# Minibinder variants against Chamaesiphon dUTP diphosphatase

The target is dUTP diphosphatase from Chamaesiphon.

Target sequence: MLKPNRGERKIVISVEYVLAAPEFRPLRAVDRAAALDVKAYLPVAPPDDFMESIRAQHDLFLTKYPEGSLYINGQKITDDLTIDLLQQSEPQLRFFVLAPGTQKIVNAGFKVGLSTDDPNKIATMLVCPRSGLACKNSITVINAPGIVDEHYPDWVGIGLVNHGGDLHLFSHGARIAQVMYLEVCVAQERVVAELTTVGERKGGFGHTGV

Starting binder sequence: DDDDKFSAKEVKDILKSVALDAAVLAAESDDDSPLNYFVEIDKFSKDKSELIISVYFGDNVPVLKFKK

A model of the two together, with the target as the first chain:
């Protein structure tokens, strides 16, 4: 009887999810990507609390911020094709608004439970910006990397900030951040009067300047 | 043209205006509501003559109707 090779020394973090819906499971977008994409979960509309506020058809909103471009899900709105696509998506057309210089915490549609088998380690999840949103659109995660502890009891929240000058809308289900799992060591800490010297110092400012 | 259809520019300007007004309303309110800053396109008709947008502002959802 042959047993599988058990010689692999992989670090195993156990991850559990509670999902608002199946599509909110963090997703590894490409094979062997280090991080998983996470999506914006916009809450269902409140109960039938209907109130109508009508602006005249030719009297569009007068805003103090008429300049800048409009982006939806990181894509600049510049042609009829993009606008026409708005006609095809029902109820996928709910957006949160991220105006220039503003920030918002967005529900990611999942809770996460983390553990590790090693009592000398702590499992965590880091929340990081997506590179395209950050580098092309100036949309980043406020506290990057966001640290999610093993026992955080609530829905994962993504703090987004718009450092750019353009208006951004993100739809329900849009990929707004990425996460990765990390194991960190439990440190043994001591308070001392002075730190232990680990080696002889050669030269000083004369050797390297200043 | 024009008189009976929203152009792409008009739709973009409406969305931009509505979203910026939503951001202003949210800034004037208590920022505790998780629904502030939400905008939902309820309808953009196939003939492009009607656009209906809901704005989420606290516990209120005003509905804005734009017609050609």
């Amino acid at each position: 009887m042959l047993k599988p090779n058990r010689g692999e020394r992989k670090i195993v973090i156990s991850v559990e999810y509670v999902l608002a819906a199946p599509e909110f499971r963090p997703l590894r977008a490409v094979d062997r990507a280090a991080a998983l994409d996470v999506k914006a979960y916009l809450p269902v509309a409140p109960p039938d609390d209907f109130m109508e506020s009508i602006r005249a058809q030719h009297d569009l909103f007068l805003t103090k911020y008429p300049e800048g471009s409009l982006y939806i899900n990181g894509q600049k709105i510049t042609d009829d094709l993009t606008i026409d696509l708005l006609q095809q998506s029902e109820p996928q057309l709910r957006f949160f608004v991220l105006a220039p210089g503003t920030q918002k915490i967005v529900n990611a549609g999942f809770k996460v439970g983390l553990s590790t088998d090693d009592p000398n380690k702590i499992a965590t999840m880091l929340v990081c910006p997506r590179s395209g949103l950050a580098c092309k659109n100036s949309i980043t995660v406020i506290n990057a990397p966001g640290i999610v502890d093993e026992h955080y009891p609530d829905w994962v929240g993504i703090g987004l900030v718009n450092h750019g000058g353009d208006l951004h809308l993100f739809s329900h289900g849009a990929r707004i951040a990425q996460v990765m799992y990390l194991e960190v060591c439990v440190a043994q800490e001591r308070v001392v009067a002075e730190l232990t010297t680990v080696g002889e110092r050669k030269g000083g400012f004369g050797h390297t300047g200043v | 043209d024009d008189d009976d259809k929203f152009s792409a520019k008009e739709v973009k300007d409406i969305l931009k205006s509505v979203a910026l007004d939503a951001a202003v309303l949210a800034a004037e309110s208590d920022d505790d509501s998780p629904l502030n800053y939400f905008v939902e396109i309820d309808k953009f008709s196939k003939d492009k003559s009607e656009l209906i947008i809901s704005v989420y502002f606290g516990d209120n959802v005003p509905v804005l109707k734009f017609k050609k």

All structures and binding effects described here are computed, and none is measured.

Trial 1. A8Y/D21M comes out far behind the starting design, the first template, in the prediction. The binder's Ala8 rests against target Ile83, while its Asp21 forms a salt bridge with target Arg55 and touches Phe61. The variant cannot be placed reliably. Tyrosine may crowd a site suited to a methyl group, and methionine cannot pair with arginine, so either helix mutation could be responsible.

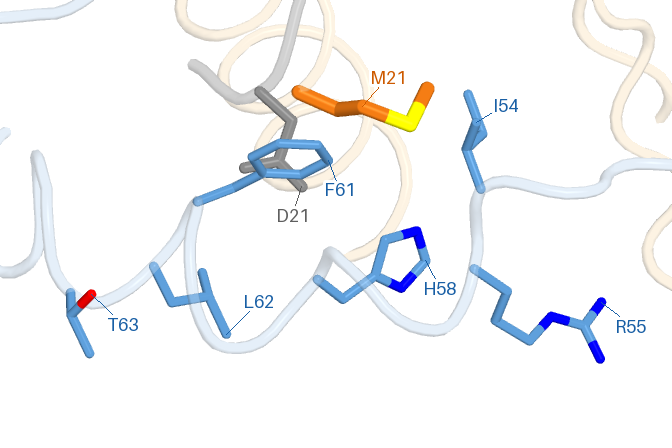
D21M, with the old side chain in gray, the new one in orange and target residues including Arg55 and Phe61 in blue. Only one of the repeated predictions is pictured each time, with dashes for its possible hydrogen bonds; only those that persist from model to model count as bonds in the text.

Trial 2. N36H/V63K is a much poorer predicted binder than the template. The binder's loop residue Asn36 has a backbone hydrogen bond to target Lys104 that histidine does not keep. Binder Val63 lies against target Phe50, whereas lysine only grazes Ile54 and the like-charged Arg55. The backbone bond from binder Tyr37 to target Val97 also disappears, suggesting looser pairing between their strands.

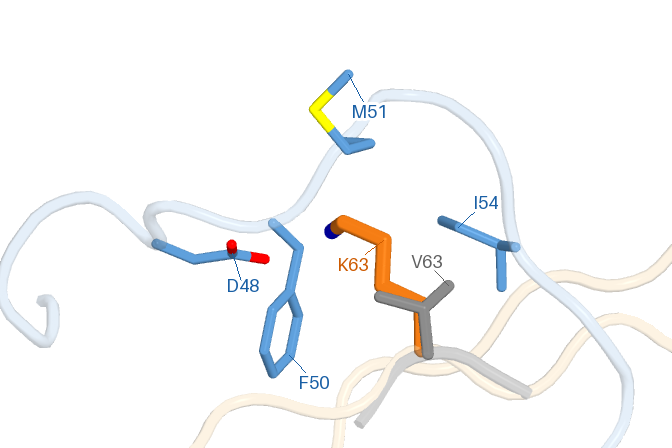
V63K beside target Phe50, Met51 and Ile54.

Trial 3. With L20I/I41V, predicted binding is far weaker. In the template, the binder's Leu20 meets target Leu167, and its Ile41 sits against target Leu86 and Leu93, sharing a backbone hydrogen bond with the latter. No dependable binding mode emerges for the variant. A beta-branched residue may fit the helix poorly, or valine may underfill its site.

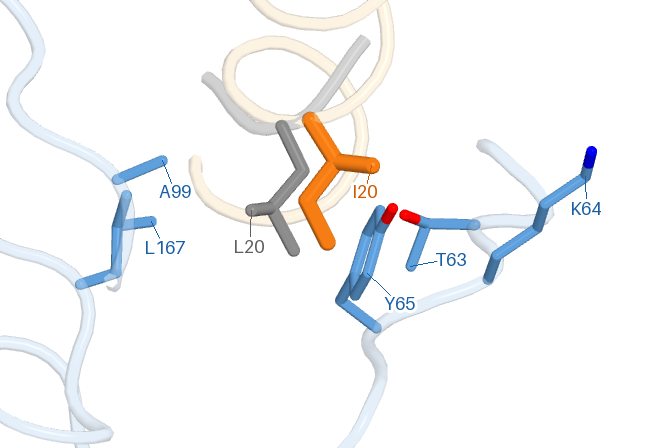
L20I laid onto the template's pose, near target Thr63, Tyr65 and Leu167.

Trial 4. E40W/N60I underperforms heavily in silico. Glu40, on the binder's first strand, lies along target Arg94, while Asn60, on its third, only brushes target Met51. The variant's position is uncertain, but replacing an acid beside arginine with a bulky indole is one plausible cost.

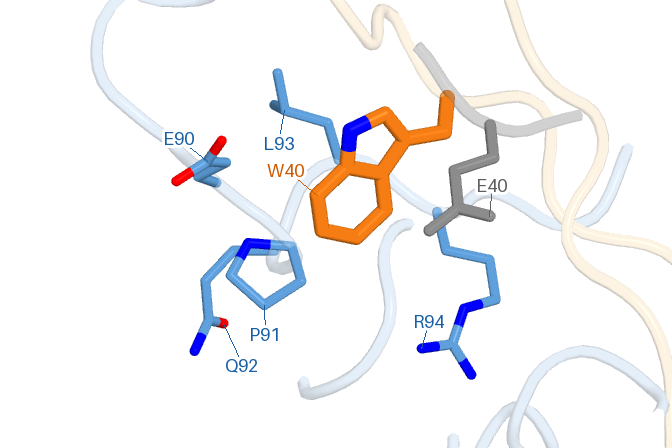
E40W laid onto the template's pose, near target Gln92 and Arg94.

Trial 5. L35E/K67R is predicted to be damaging. Binder loop position 35 touches target Pro43 as either leucine or glutamate, and position 67 makes no lasting contact either way. A carboxylate probably suits the nonpolar proline ring less well. Nearby, binder Tyr37 loses its backbone bond to target Val97.

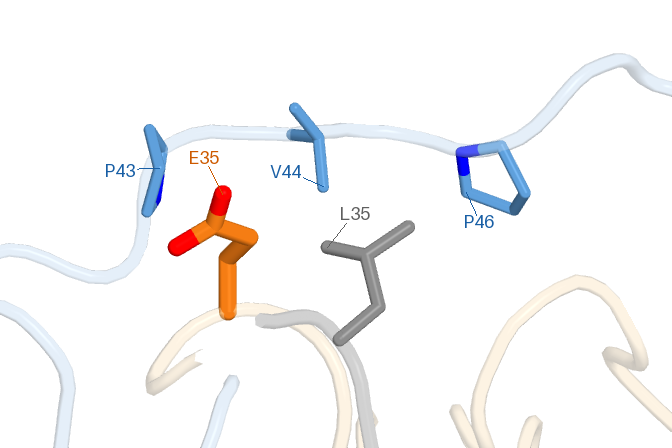
L35E beside target Pro43, Val44 and Pro46.

Trial 6. K65E is predicted to be tolerated, with no real gain, and the template stays. On the binder's third strand, Lys65 hardly reaches target Ile54, whereas glutamate forms a salt bridge with target Arg55. The ion pair may be worth little in water, or be offset by binder Ile41 losing its packing against target Leu93.

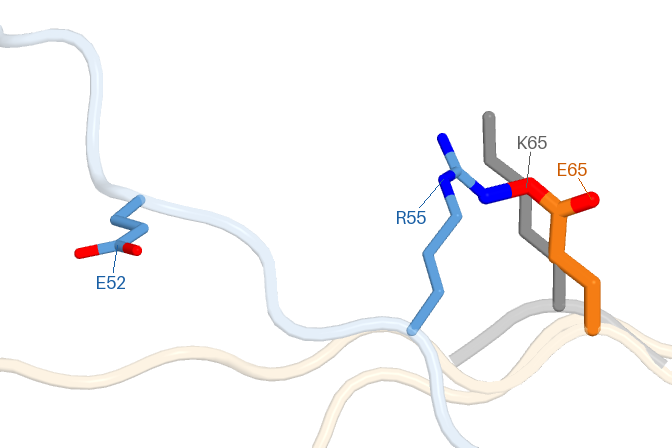
K65E with target Glu52 and Arg55.

Trial 7. F38I/P62V comes out ahead in the prediction and becomes the template. Binder Ile38 covers the same target residues as phenylalanine did, Leu42, Pro43 and Phe96, so this patch does not seem to need an aromatic ring. Binder Pro62 only skims target Met51, while valine settles against Ile54. Both new residues favor strands, and removing proline frees a backbone amide, but their contributions cannot be separated.

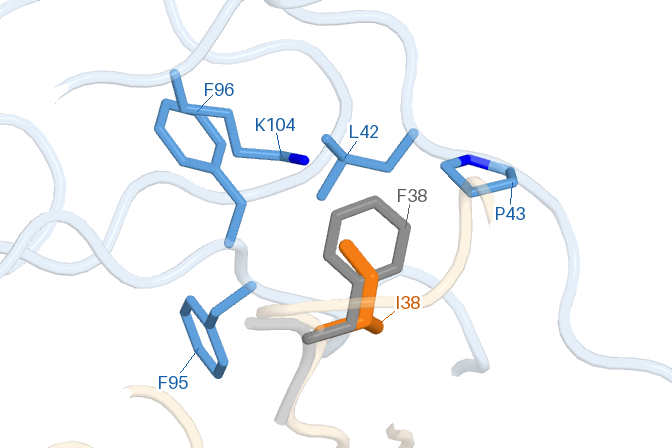
F38I against target Leu42, Pro43 and Phe96.

Trial 8. D21Q/F44R falls far behind the new template in the prediction. The binder's Asp21 contacts target Phe61, and its Phe44 lies on a target helix at Ile83, Leu86 and Gln87. The variant has no trustworthy pose. Arginine would bring a charge onto a largely hydrophobic surface, although losing the acid at position 21 may also matter.

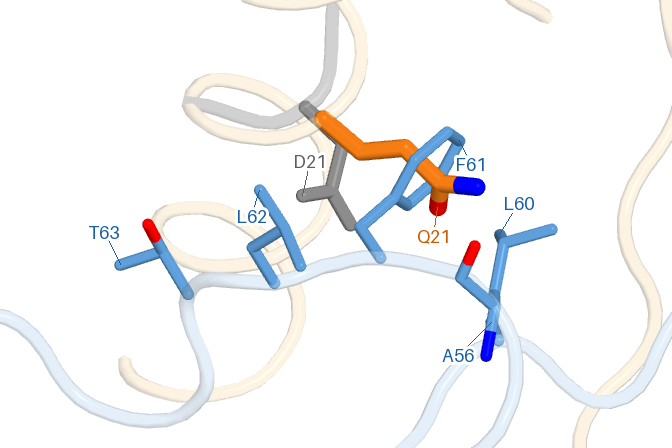
D21Q laid onto the template's pose, near target Phe61, Leu62 and Thr63.

Trial 9. Predicted binding is much weaker for I14T/K16L. Binder Lys16 hydrogen-bonds to the target backbone at Pro66 and Gly68 and also lies against Leu70 and Leu167. A leucine side chain cannot make those bonds. Binder Ile14 has no persistent target contact, so threonine might act through the binder's own fold. The modelled complex is too uncertain to show new contacts.

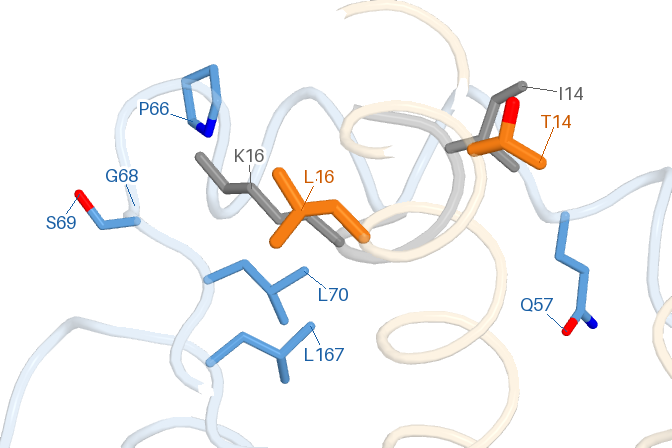
K16L and I14T, with target Pro66, Gly68, Leu70 and Leu167.

Trial 10. I41V alone finishes about level with the template in silico and is not kept. The binder's valine retains the backbone bond to target Leu93 and the contact with Leu86, but no longer packs against Leu93 or Phe95. This tolerance points to L20I as the likelier problem in trial 3, though the template there is different.

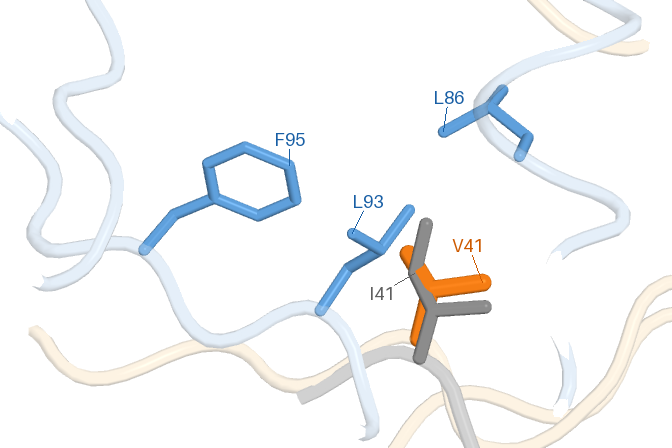
I41V among target Leu86, Leu93 and Phe95.

Trial 11. K16L/V62K is predicted to be severely damaging. The binder shifts on the target, and its Leu16 keeps contact with target Leu167 but has no bonds to Pro66 or Gly68. Binder Lys62 gives up valine's contact with target Ile54. A second large drop with K16L suggests that the lysine anchors the helix, although neither trial isolates it.

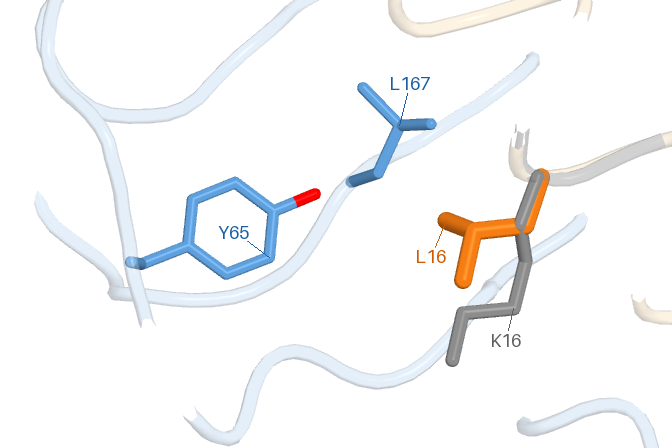
K16L near target Tyr65 and Leu167, with the old binder laid onto the new pose.

Trial 12. L35F leaves predicted binding essentially unchanged, and the template keeps leucine. In the binder's loop, phenylalanine preserves the contacts with target Pro43 and Pro46 and adds Ala45. Elsewhere, binder Lys48 loses a salt bridge to target Asp84, so gains and losses may cancel.

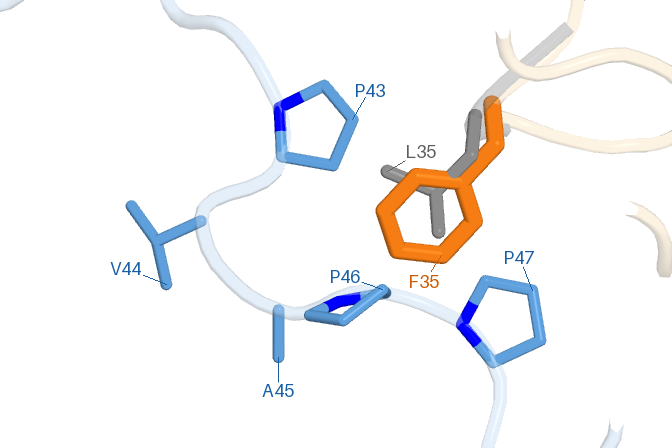
L35F along target Pro43, Ala45 and Pro46.

Trial 13. A19G/L64F is a far poorer predicted binder. The binder's Ala19 fits against target Val97 and Leu167, and its Leu64 touches target Leu60. Glycine removes the methyl group and tends to destabilize helices, while phenylalanine may be too large for its place on the third strand. With no reliable placement of the variant, both explanations remain open.

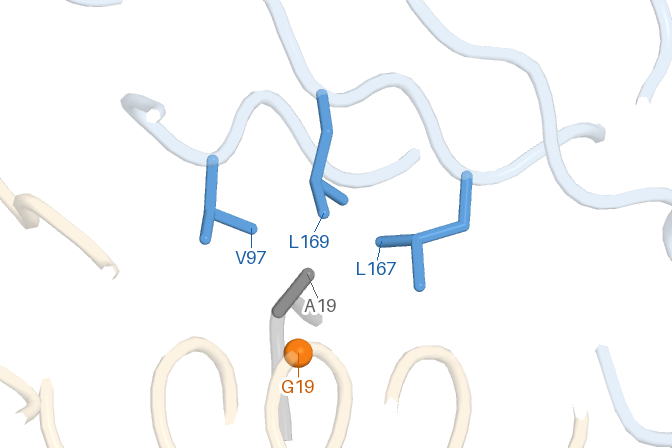
A19G facing target Val97, Leu167 and Leu169.

Trial 14. V11L/I41W underperforms by a wide margin in silico. Binder Val11 meets target Ile83, and binder Ile41 nestles among target Leu86, Leu93 and Phe95. Both mutations add bulk where the chains already touch, so overfilling is a likely reason that no convincing complex is modelled.

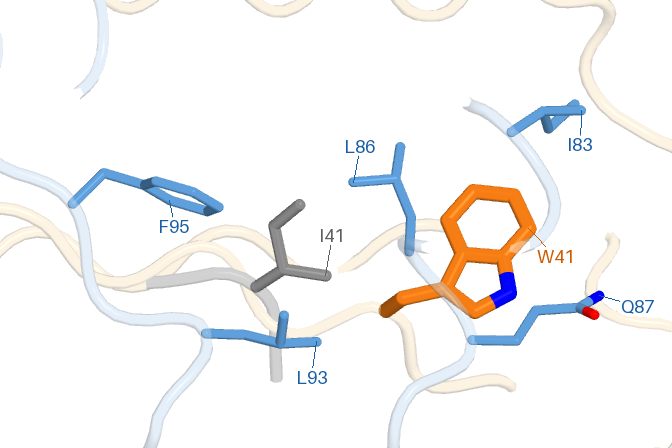
I41W laid onto the template's pose, among target Leu86, Leu93 and Phe95.

Trial 15. Y37G outperforms the template in silico and is carried forward. Binder Tyr37 has a backbone bond to target Val97 and leans on Lys104, whereas glycine only lightly touches target Phe95, Phe96 and Val97. The local contacts do not explain the gain. Removing the ring may let the binder settle differently, since its Val11 now reaches target Thr82 and Leu86, and its Leu64 reaches target Phe61.

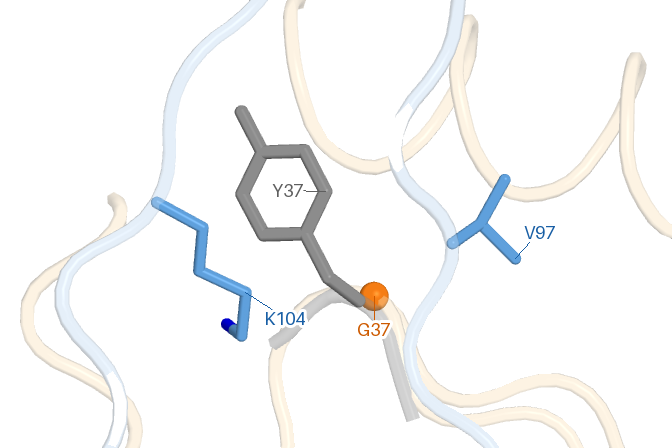
Y37G beside target Val97 and Lys104.

Trial 16. D13V/K65E is predicted to be advantageous, and both mutations join the template. Binder Asp13 rests on target Tyr65, while valine just brushes Lys64 and Pro66. Binder position 65 trades a glancing contact with target Glu52 for one with His58. The benefit may be indirect, as binder Leu20 and Asp21 now engage target Thr63, and binder Ala23 meets target Val97. K65E alone is neutral on an earlier template, which hints at D13V or the combination.

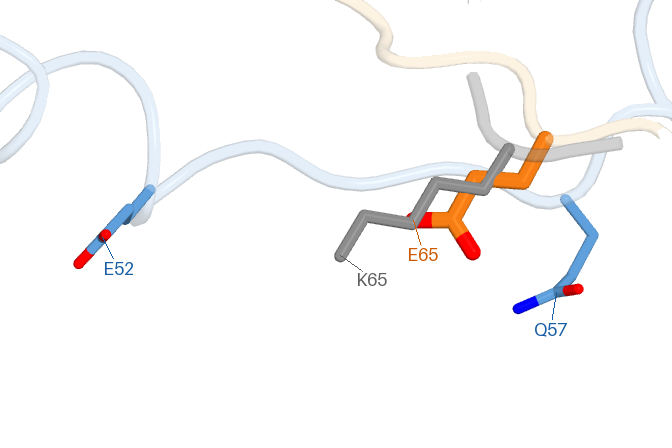
K65E with target Glu52 and Gln57.

Trial 17. S17Q makes little difference to the prediction and is not adopted. Binder Ser17 touches target Leu62 and hydrogen-bonds to the backbone of Thr63, while glutamine holds no consistent contact. The serine's bond appears dispensable, perhaps compensated by new packing such as binder Leu15 on target Ile77.

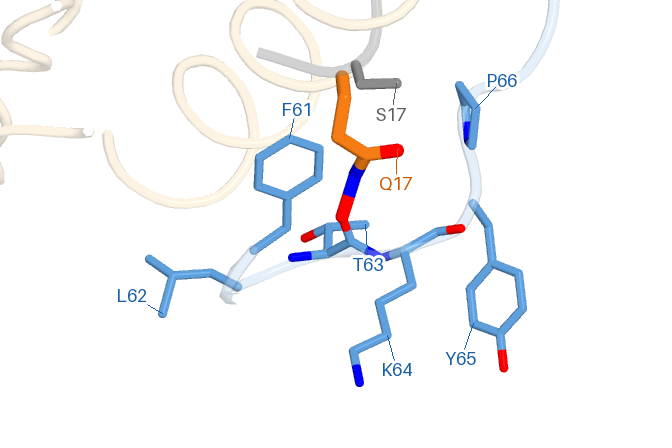
S17Q near target Leu62, Thr63 and Lys64.

Trial 18. A23L/N36H comes out behind in the prediction. Binder Leu23 keeps alanine's contact with target Val97 and adds Ala99, but binder Ala19 parts from target Leu167 and Leu169, as if the larger residue propped the helix away. Binder His36 lacks asparagine's backbone bond to target Lys104, as in trial 2. Either mutation could account for the decline.

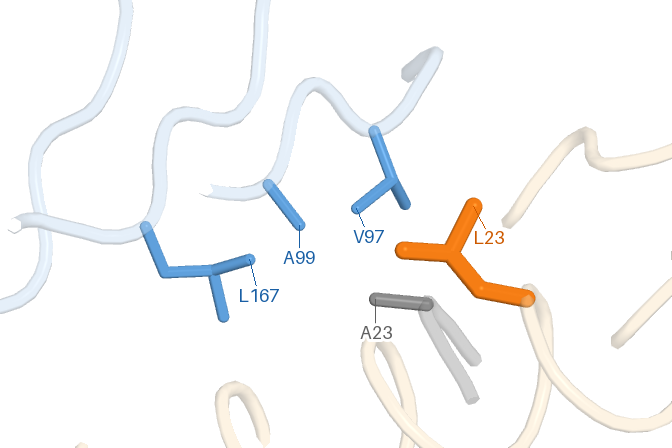
A23L facing target Val97, Ala99 and Leu167.

The best design is the template from trial 16, which carries D13V/Y37G/F38I/P62V/K65E. It is a far better predicted binder than the start, and its interface is modelled with confidence.

Final sequence: DDDDKFSAKEVKVILKSVALDAAVLAAESDDDSPLNGIVEIDKFSKDKSELIISVYFGDNVVVLEFKK

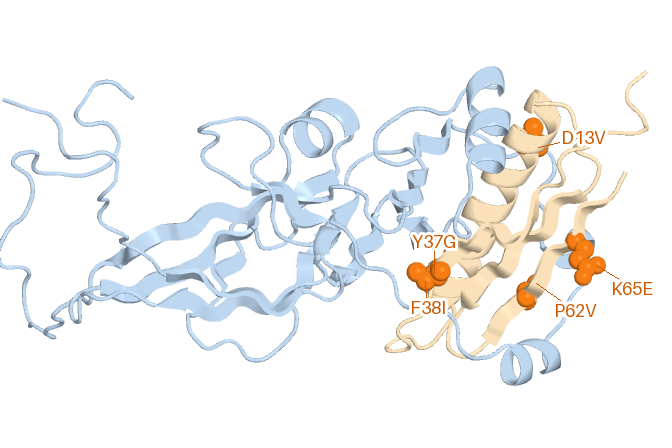
The whole final complex, with the target in pale blue, the binder in pale orange and side chains that differ from the start as orange spheres.

The predictions favor a binder whose first strand pairs with the target's, through backbone bonds from binder positions 37, 39 and 41 to target Val97, Phe95 and Leu93. Glycine is preferred to tyrosine at 37. On the binder, isoleucine suits 38, against target Leu42 and Phe96, and isoleucine or valine suits 41. The binder's Glu40 lies by target Arg94, and its Phe44 covers target Ile83 and Leu86. In the binder's preceding loop, the predictions favor leucine or phenylalanine at 35 and asparagine at 36.

Along the binder's helix, they favor small nonpolar residues at 8, 11, 19 and 23, leucine at 20, lysine at 16 to reach the backbone of target Gly68, and aspartate at 21 to bond with target Leu62 and Thr63. The best design's third strand offers hydrophobic Val62, Leu64 and Phe66 to the surface around target Phe61.

The changes to avoid, mostly inferred from paired mutations, are added bulk at close-fitting binder positions, charges at hydrophobic positions 35, 44, 62 and 63, and loss of the polar contacts at 16, 21 and 36. An extra salt bridge or a broader contact does not by itself strengthen predicted binding.